# A nanobody against cyanobacterial DNA polymerase subunit beta

A glutamate on one strand of the target defines this site: the nanobody hydrogen-bonds to it through backbone and packs side chains against it. The target is DNA polymerase subunit beta from Cyanophyceae, possibly a single domain of it.

Target sequence: MLSQPSYESPKSLVISIPEIYQRLNTTAEEIANFCTKWHIAELALFGSVLRDDFRVAGENPSDIDFLFSYLPETNMSLLRRAAMKIELEHLVQRRVDLVLAIEVLESRNPIRRQHILESTKVIYVQG

Starting nanobody: EVQVVESGGGLVQPGGSLRLSCAASGFPSSSIIIEMGWYRQAPGNQHERVAIIYLLGATNYPDSVKGRFTISRDNAKNTGYLQMNSLKSEDTAVYYCATTLRDSSGRDTRYWGQGTQVTVSS

Predicted complex (target, then binder):
């Protein structure tokens, strides 16, 4: 009874690049411009934005979870991160969670670290 | 003292496969490998980058190896790998690993291995 036909539910099991940008309410060009402005080396998504449990609207819409790294010699102060977060929220028209990758990688919790890295989708690389 | 050591080179027939390894050691746990790359050089030729993997797992390959070579990394072991499939005689070269470390102050330093020979010959 566990054998089933080789049939996939359309679009509910694997999210495509175009569907991701529909959820982001923006374009790859606008994301690239944002990343260039803020000296971001890699920008990735994780969390519900990559899954079929993403809540687009309603009483409690989902945040968009971003993971990022920065170019060398970049001052990554708390004020800069707050400004980046606000601008990114304006760009995607939704609340975001903006997480610095090196802080996750330095975490002593290897299960959380591996879980985040296995469930990410890189959408921007500079260079 | 930081060391980068390649292994896995050798002699293989055309159409064969090899897996190269790049192990980085000798640095404090506060340093992070932000990228690993594989480069190759045949006698009389310039260096060519054949694969790179970045901190978050993005990869890049030149057209000459795209679809045949795959780079990966195991952050727990500070080790990167280059899987080389469908090898051709033109892939014959010394293969070098480059590893870029970011220290706790945000300074990046690149370290090179001594190279491992790959020979594709019938």
């Amino acid at each position: 009874m566990l054998s089933q036909p080789s049939y996939e539910s359309p679009k509910s099991l694997v999210i495509s690049i175009p569907e991701i940008y529909q959820r982001l309410n923006t374009t790859a060009e606008e994301i690239a411009n944002f990343c260039t402005k803020w000296h971001i080396a890699e920008l990735a998504l994780f969390g519900s934005v990559l899954r079929d449990d993403f809540r687009v609207a309603g009483e409690n819409p989902s945040d968009i979870d971003f993971l990022f790294s920065y170019l060398p010699e970049t001052n990554m102060s708390l004020l800069r991160r707050a400004a980046m977060k606000i601008e990114l929220e304006h760009l995607v028209q939704r609340r975001v969670d903006l997480v610095l990758a090196i802080e996750v990688l330095e975490s002593r919790n290897p299960i959380r670290r591996q879980h985040i890295l296995e469930s990410t989708k890189v959408i921007y690389v500079q260079g | 003292e930081v060391q980068v050591v390649e292994s896995g080179g050798g002699l293989v027939q055309p159409g064969g496969s090899l897996r190269l390894s790049c192990a980085a050691s000798g640095f404090p746990s506060s340093s992070i490998i932000i990228e690993m790359g594989w480069y190759r050089q045949a006698p009389g030729n310039q260096h060519e980058r054949v694969a790179i993997i970045y901190l978050l797992g993005a990869t890049n390959y030149p057209d000459s190896v795209k679809g045949r070579f795959t780079i990966s990394r195991d952050n727990a072991k500070n080790t990167g790998y280059l899987q080389m499939n469908s090898l051709k005689s033109e892939d014959t070269a010394v293969y070098y690993c480059a590893t870029t470390l970011r220290d706790s102050s945000g300074r990046d330093t690149r370290y090179w291995g001594q190279g491992t020979q790959v020979t594709v010959s019938s």

All structures and outcomes here are computed, not measured, and real binding may differ. Numbering runs sequentially along each chain and follows no antibody scheme.

The glutamate is target E42. Around it lie binder Y54, L55, L56 and A58 of CDR2, which together also cover target L67, A101, L105, V122 and V125. Binder I32 in CDR1 rests on target I102 and L105, while CDR3 meets target Y70 and P72. Each variant is made from the best design so far, called the reference, and compared with it.

## 1. R102L

Binder R102, in CDR3, hydrogen-bonds to the backbone of target Y70. With R102L, predicted affinity decreases relative to the reference, which remains the starting design.

The variant cannot be placed reliably on the target. Leucine's side chain cannot make the hydrogen bond, but that alone need not explain the result.

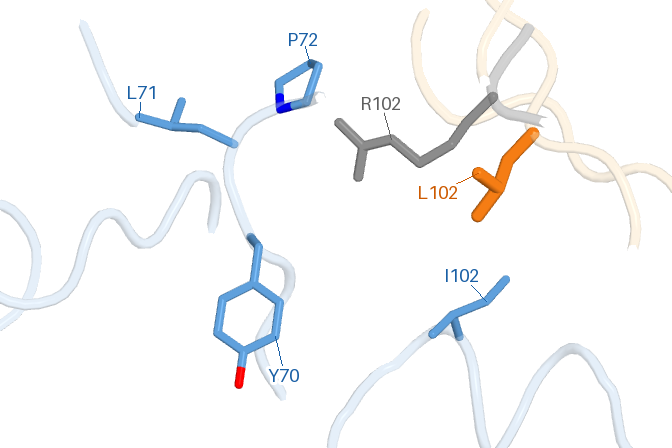
Binder change R102L near target Y70, L71, P72 and I102, with the old side chain gray, the new one orange and target residues blue. In every panel, a dashed line is a polar contact in that particular model; the discussion ignores those that don't recur across predictions.

## 2. Y54L and L56V

In CDR2, binder Y54 lies against target E42 and V125, and binder L56 against target E42, L67 and A101. After Y54L and L56V, binding is predicted to be reduced, and neither is kept.

The new contacts are uncertain. Both side chains shrink, so they may cover the strands less fully, but their effects cannot be separated.

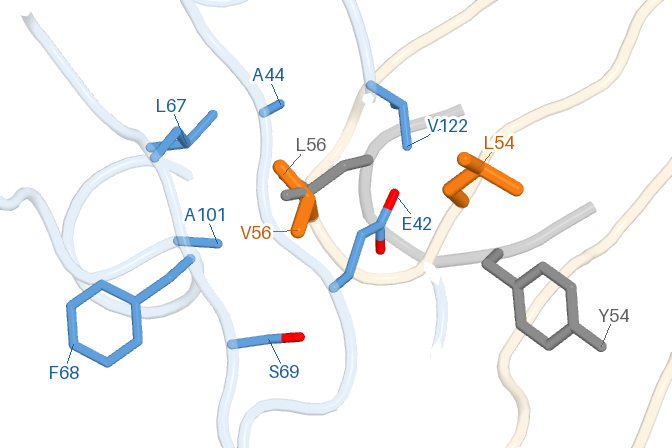
Binder changes Y54L and L56V, with target residues including E42, L67, A101 and V122.

## 3. R102V

This change exchanges the binder arginine that bonds to target Y70 for a small, branched side chain. Once R102V is introduced, the nanobody is expected to bind far more tightly, and it becomes the reference.

V102 packs against target I102. Elsewhere, binder I32 gains target E106, binder E35 gains target P72, and framework R49 hydrogen-bonds to the backbone of target G127, while binder A58 loses target V122. Since leucine fares worse here, valine's compact shape probably matters more than hydrophobicity alone.

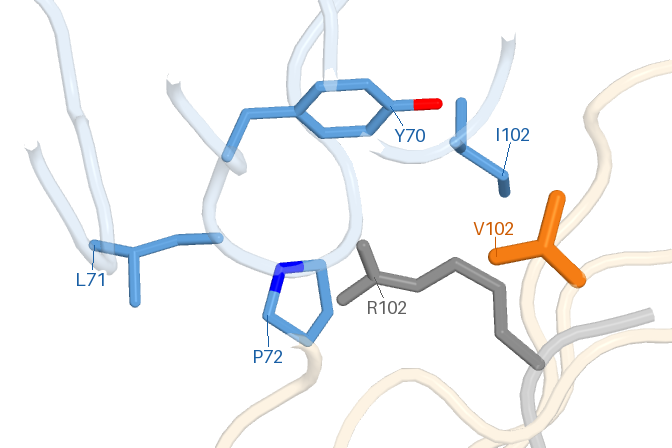
Binder change R102V beside target Y70, L71, P72 and I102.

## 4. L56Y and T59Y

Binder L56 sits among target E42, L67 and A101, while binder T59, also in CDR2, only grazes target V125. With tyrosine at both positions, modelled affinity falls far below that of the reference, which stays.

No dependable arrangement of the complex emerges. A ring may be too bulky at position 56, though T59Y could also be responsible.

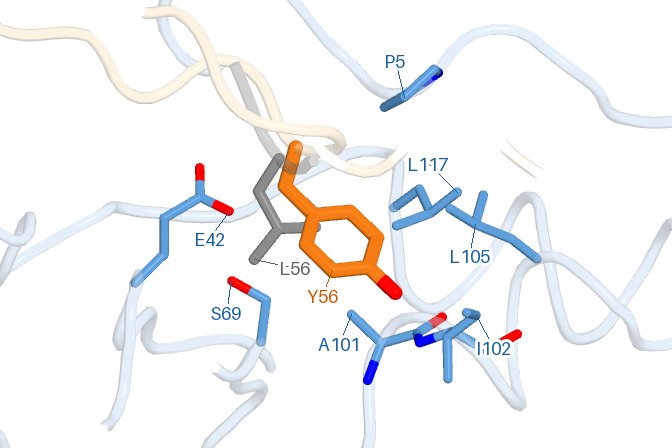
Binder change L56Y laid onto the earlier design's pose, with target residues including E42, S69, A101, I102 and L105.

## 5. S31D

Binder S31, in CDR1, has no lasting contact with the target. Predicted binding after S31D is essentially unchanged, and the reference keeps serine.

Aspartate finds no steady partner either, so the added charge probably lies outside the interface.

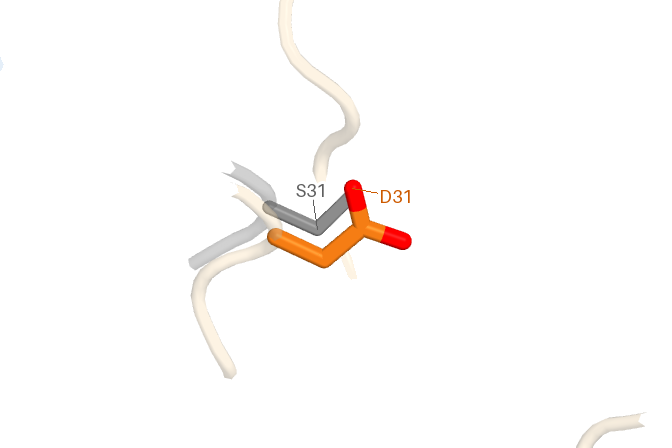
Binder change S31D, with no target residue near enough to draw.

## 6. E35G and T59M

Binder E35, in CDR1, rests against target P72, and binder T59 brushes target V125. With E35G and T59M, the nanobody becomes a much weaker binder in the prediction, so both are dropped.

G35 loses the proline contact, while M59 still only skims the valine. Binder D108 also ceases to lie near the like charge of target E73, which ought to help. Lost packing or glycine's flexibility may outweigh that relief, but neither change is tested alone.

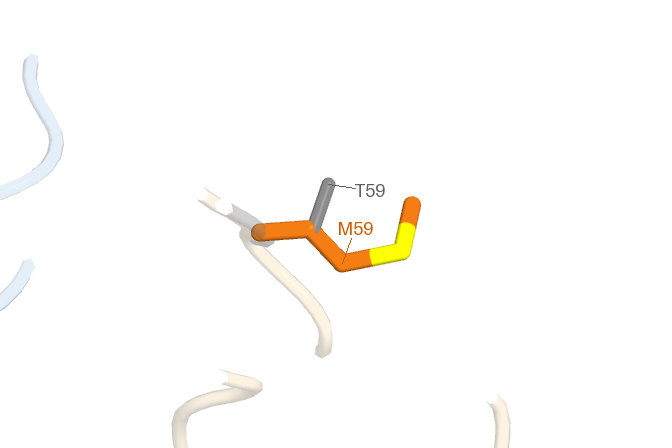
Binder change T59M, with no target residue close enough to show.

## 7. T100V

Binder T100, in CDR3, also lies against target P72. With T100V, computed affinity increases, and this variant becomes the reference.

V100 keeps the same contact. Valine has nearly threonine's shape, with a methyl in place of the hydroxyl, so it plausibly suits the nonpolar proline ring better.

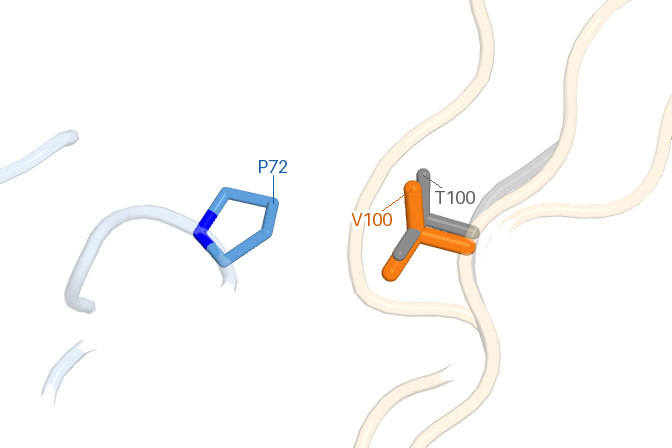
Binder change T100V next to target P72.

## 8. D108V

Binder D108, in CDR3, touches target P72 and hydrogen-bonds to the backbone of target E73. Expected binding after D108V is sharply reduced, and the reference stands.

The variant's position on the target is uncertain. Valine cannot accept a side-chain hydrogen bond, and this particular design may rely on one to hold CDR3 in place.

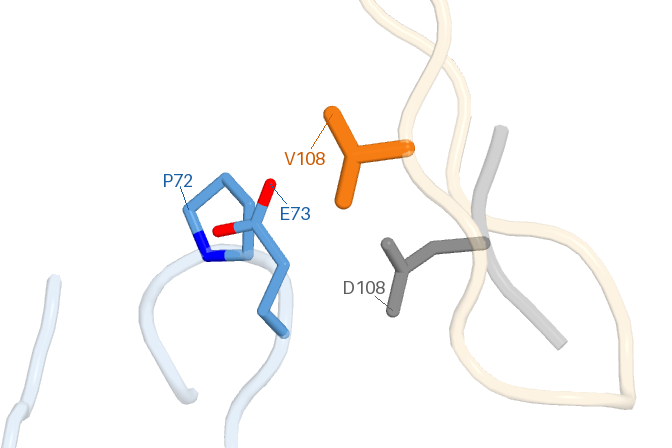
Binder change D108V beside target P72 and E73.

## 9. N60H and V102R

Binder N60, in CDR2, hydrogen-bonds to the backbone of target Q126 and touches target G127. Binder V102 packs against target I102. Once N60H and V102R are introduced, the nanobody is predicted to bind more tightly, and both pass into the reference.

H60 keeps the glycine contact without the hydrogen bond. The restored R102 now packs along target Y70 and I102, binder I34 gains target P72, and binder A58 regains target V122. Arginine's long nonpolar stem may serve as a packing surface in this setting, but the gain belongs to the pair.

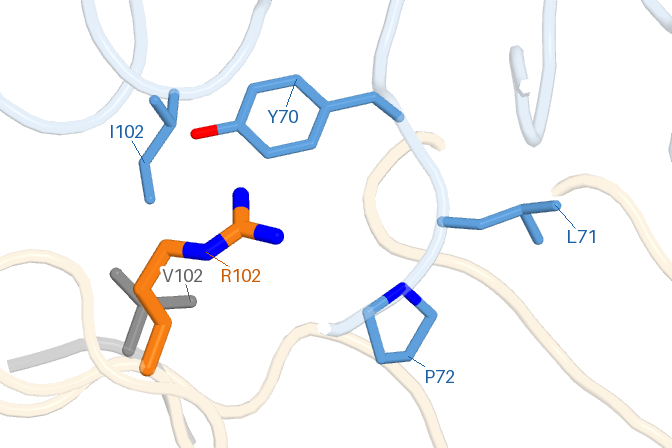
Binder change V102R near target Y70, L71, P72 and I102.

## 10. A58G and H60N

Binder A58 makes a backbone hydrogen bond to target E42 and packs against target E42, V122 and V125. Binder H60 touches target G127. With A58G and H60N, predicted affinity roughly matches the reference, which is retained.

G58 keeps only the backbone bond, and binder E35 leaves target P72. N60, however, hydrogen-bonds to the backbone of target V125 and Q126. The added bonds may offset the lost packing.

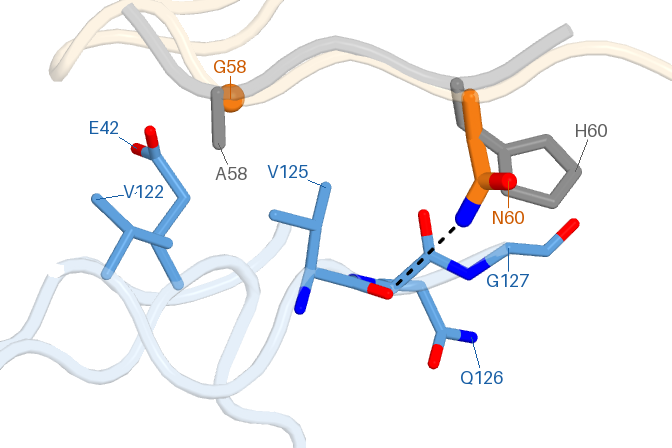
Binder changes A58G and H60N with target E42, V122, V125, Q126 and G127.

## 11. T59D and R102L

Binder T59 lies at the edge of target V125, and binder R102 lies along target Y70 and I102. Modelled binding after T59D and R102L is greatly reduced, and neither is carried forward.

There is no trustworthy structure to interpret. The result agrees with leucine's poor showing in variant 1, although the new charge at position 59 may contribute.

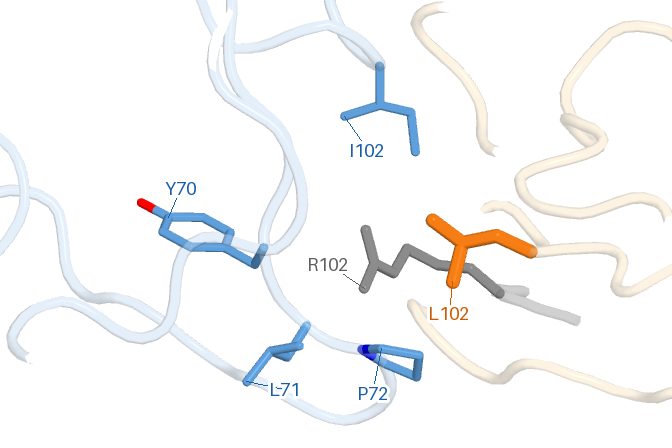
Binder change R102L beside target Y70, L71, P72 and I102.

## 12. L56I

Binder L56 bonds through backbone to target E42 and fills the space among target E42, L67 and A101. With L56I, the nanobody is expected to bind neither more tightly nor more weakly, so leucine stays.

I56 preserves these contacts and adds target F68. Binder D108 gains packing with target E73, while binder E35, L55 and R102 lose target P72, S69 and Y70, respectively. An aliphatic side chain of the same size seems to fit, with gains and losses cancelling.

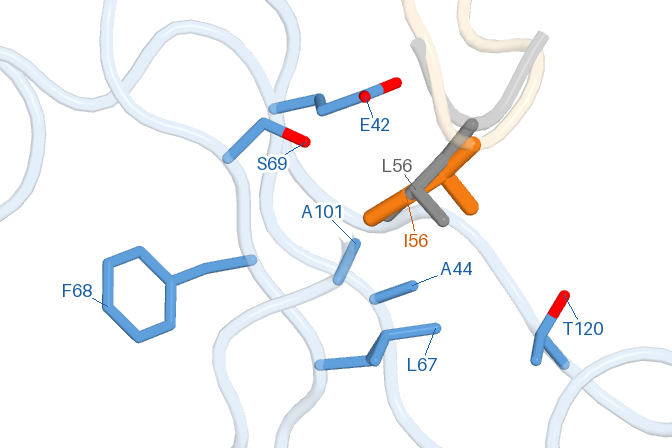
Binder change L56I among target residues including E42, L67, F68 and A101.

## 13. A58G and D108V

A58G removes the binder methyl that meets target E42, V122 and V125. D108V replaces the binder aspartate that engages target P72 and E73. Computed affinity is about level with the reference, which stays in place.

G58 retains its backbone bond, and V108 makes only glancing contact. Binder R102 forms a salt bridge with target E106, and binder I32 shifts from that glutamate to target L105. Binder E35 and Y54 lose packing with target P72 and Q126, respectively.

Recall that D108V is very costly in variant 8, where position 102 is valine. The salt bridge may compensate here, though positions 58 and 60 also differ.

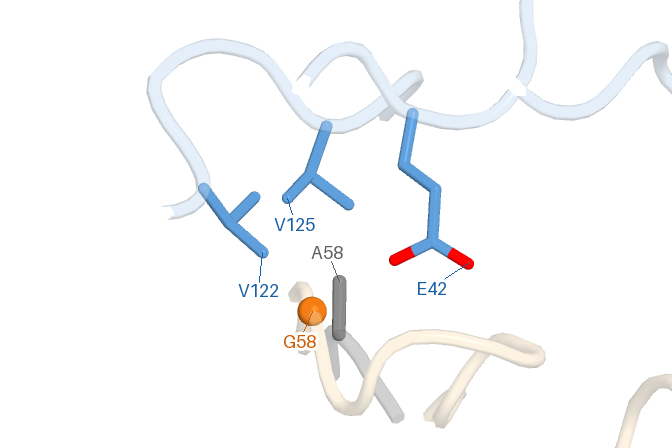
Binder change A58G with target E42, V122 and V125.

## 14. L55Y and G57Y

Binder L55 makes a backbone bond to target E42 and nestles among target S69, A101, I102 and L105. Nearby in CDR2, G57 scarcely reaches target E42. After L55Y and G57Y, predicted binding drops steeply, and the reference is kept.

The complex cannot be modelled with confidence. Two large rings may crowd the loop, or the loop may need glycine's backbone freedom.

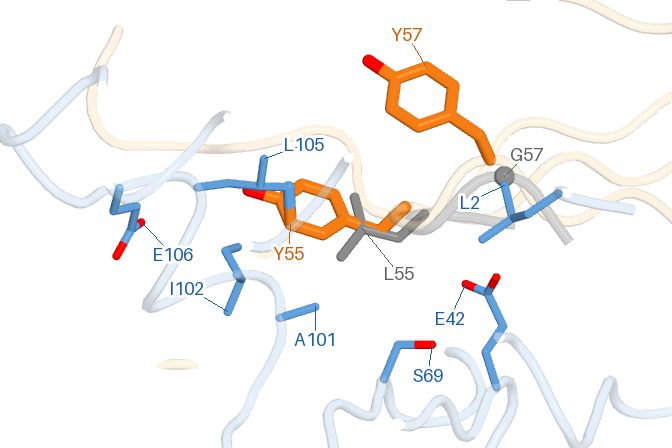
Binder changes L55Y and G57Y, with target residues including E42, S69, A101, I102 and L105.

## 15. L55M

Here binder L55, seated between target S69 and the helix carrying A101, I102 and L105, changes alone. Once L55M is introduced, the nanobody is predicted to be a far weaker binder, and leucine remains.

M55 keeps the backbone bond and the helix contacts but loses target S69. That small difference hardly explains so large an effect. Branched leucine may simply fill the space better than flexible methionine.

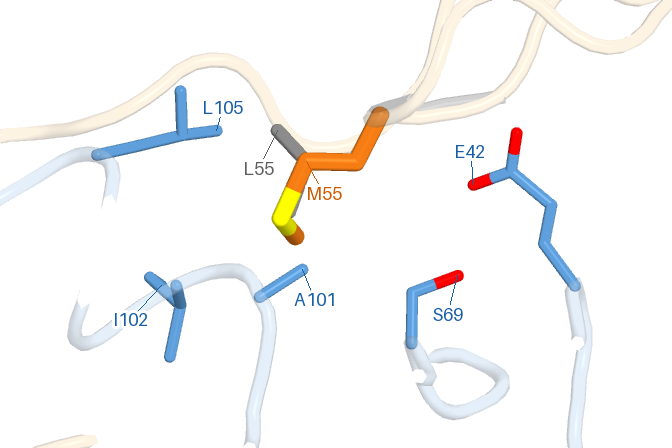
Binder change L55M among target E42, S69, A101, I102 and L105.

## What the target wants

The best design is variant 9, predicted to bind far better than the start. It differs from the start only by N60H and T100V, since position 102 returns to arginine.

Final sequence: EVQVVESGGGLVQPGGSLRLSCAASGFPSSSIIIEMGWYRQAPGNQHERVAIIYLLGATHYPDSVKGRFTISRDNAKNTGYLQMNSLKSEDTAVYYCATVLRDSSGRDTRYWGQGTQVTVSS

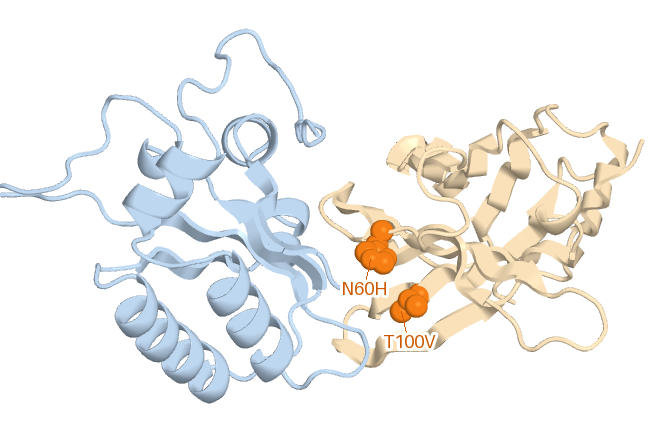
The final complex, with the target pale blue, the binder pale orange, and the changed binder side chains H60 and V100 as orange spheres.

The predictions favor a CDR2 that holds target E42 through backbone hydrogen bonds at binder positions 55, 56 and 58. The preferred side chains are tyrosine at 54, leucine at 55, leucine or isoleucine at 56, and small residues at 57 and 58. Histidine or asparagine at 60 can meet the target's C-terminus.

They also favor enclosing target P72 with binder I34, E35, V100 and D108, with valine preferred to threonine at 100. Aspartate is the safer choice at 108, though its importance depends on context. Target I102 is covered by binder I32 and by valine or arginine at 102.

The predictions argue against methionine at binder position 55 and leucine at 102. On the less direct evidence of paired changes, they also discourage tyrosines at 55 to 57, shrinking 54 and 56 together, glycine at 35 and replacing T59.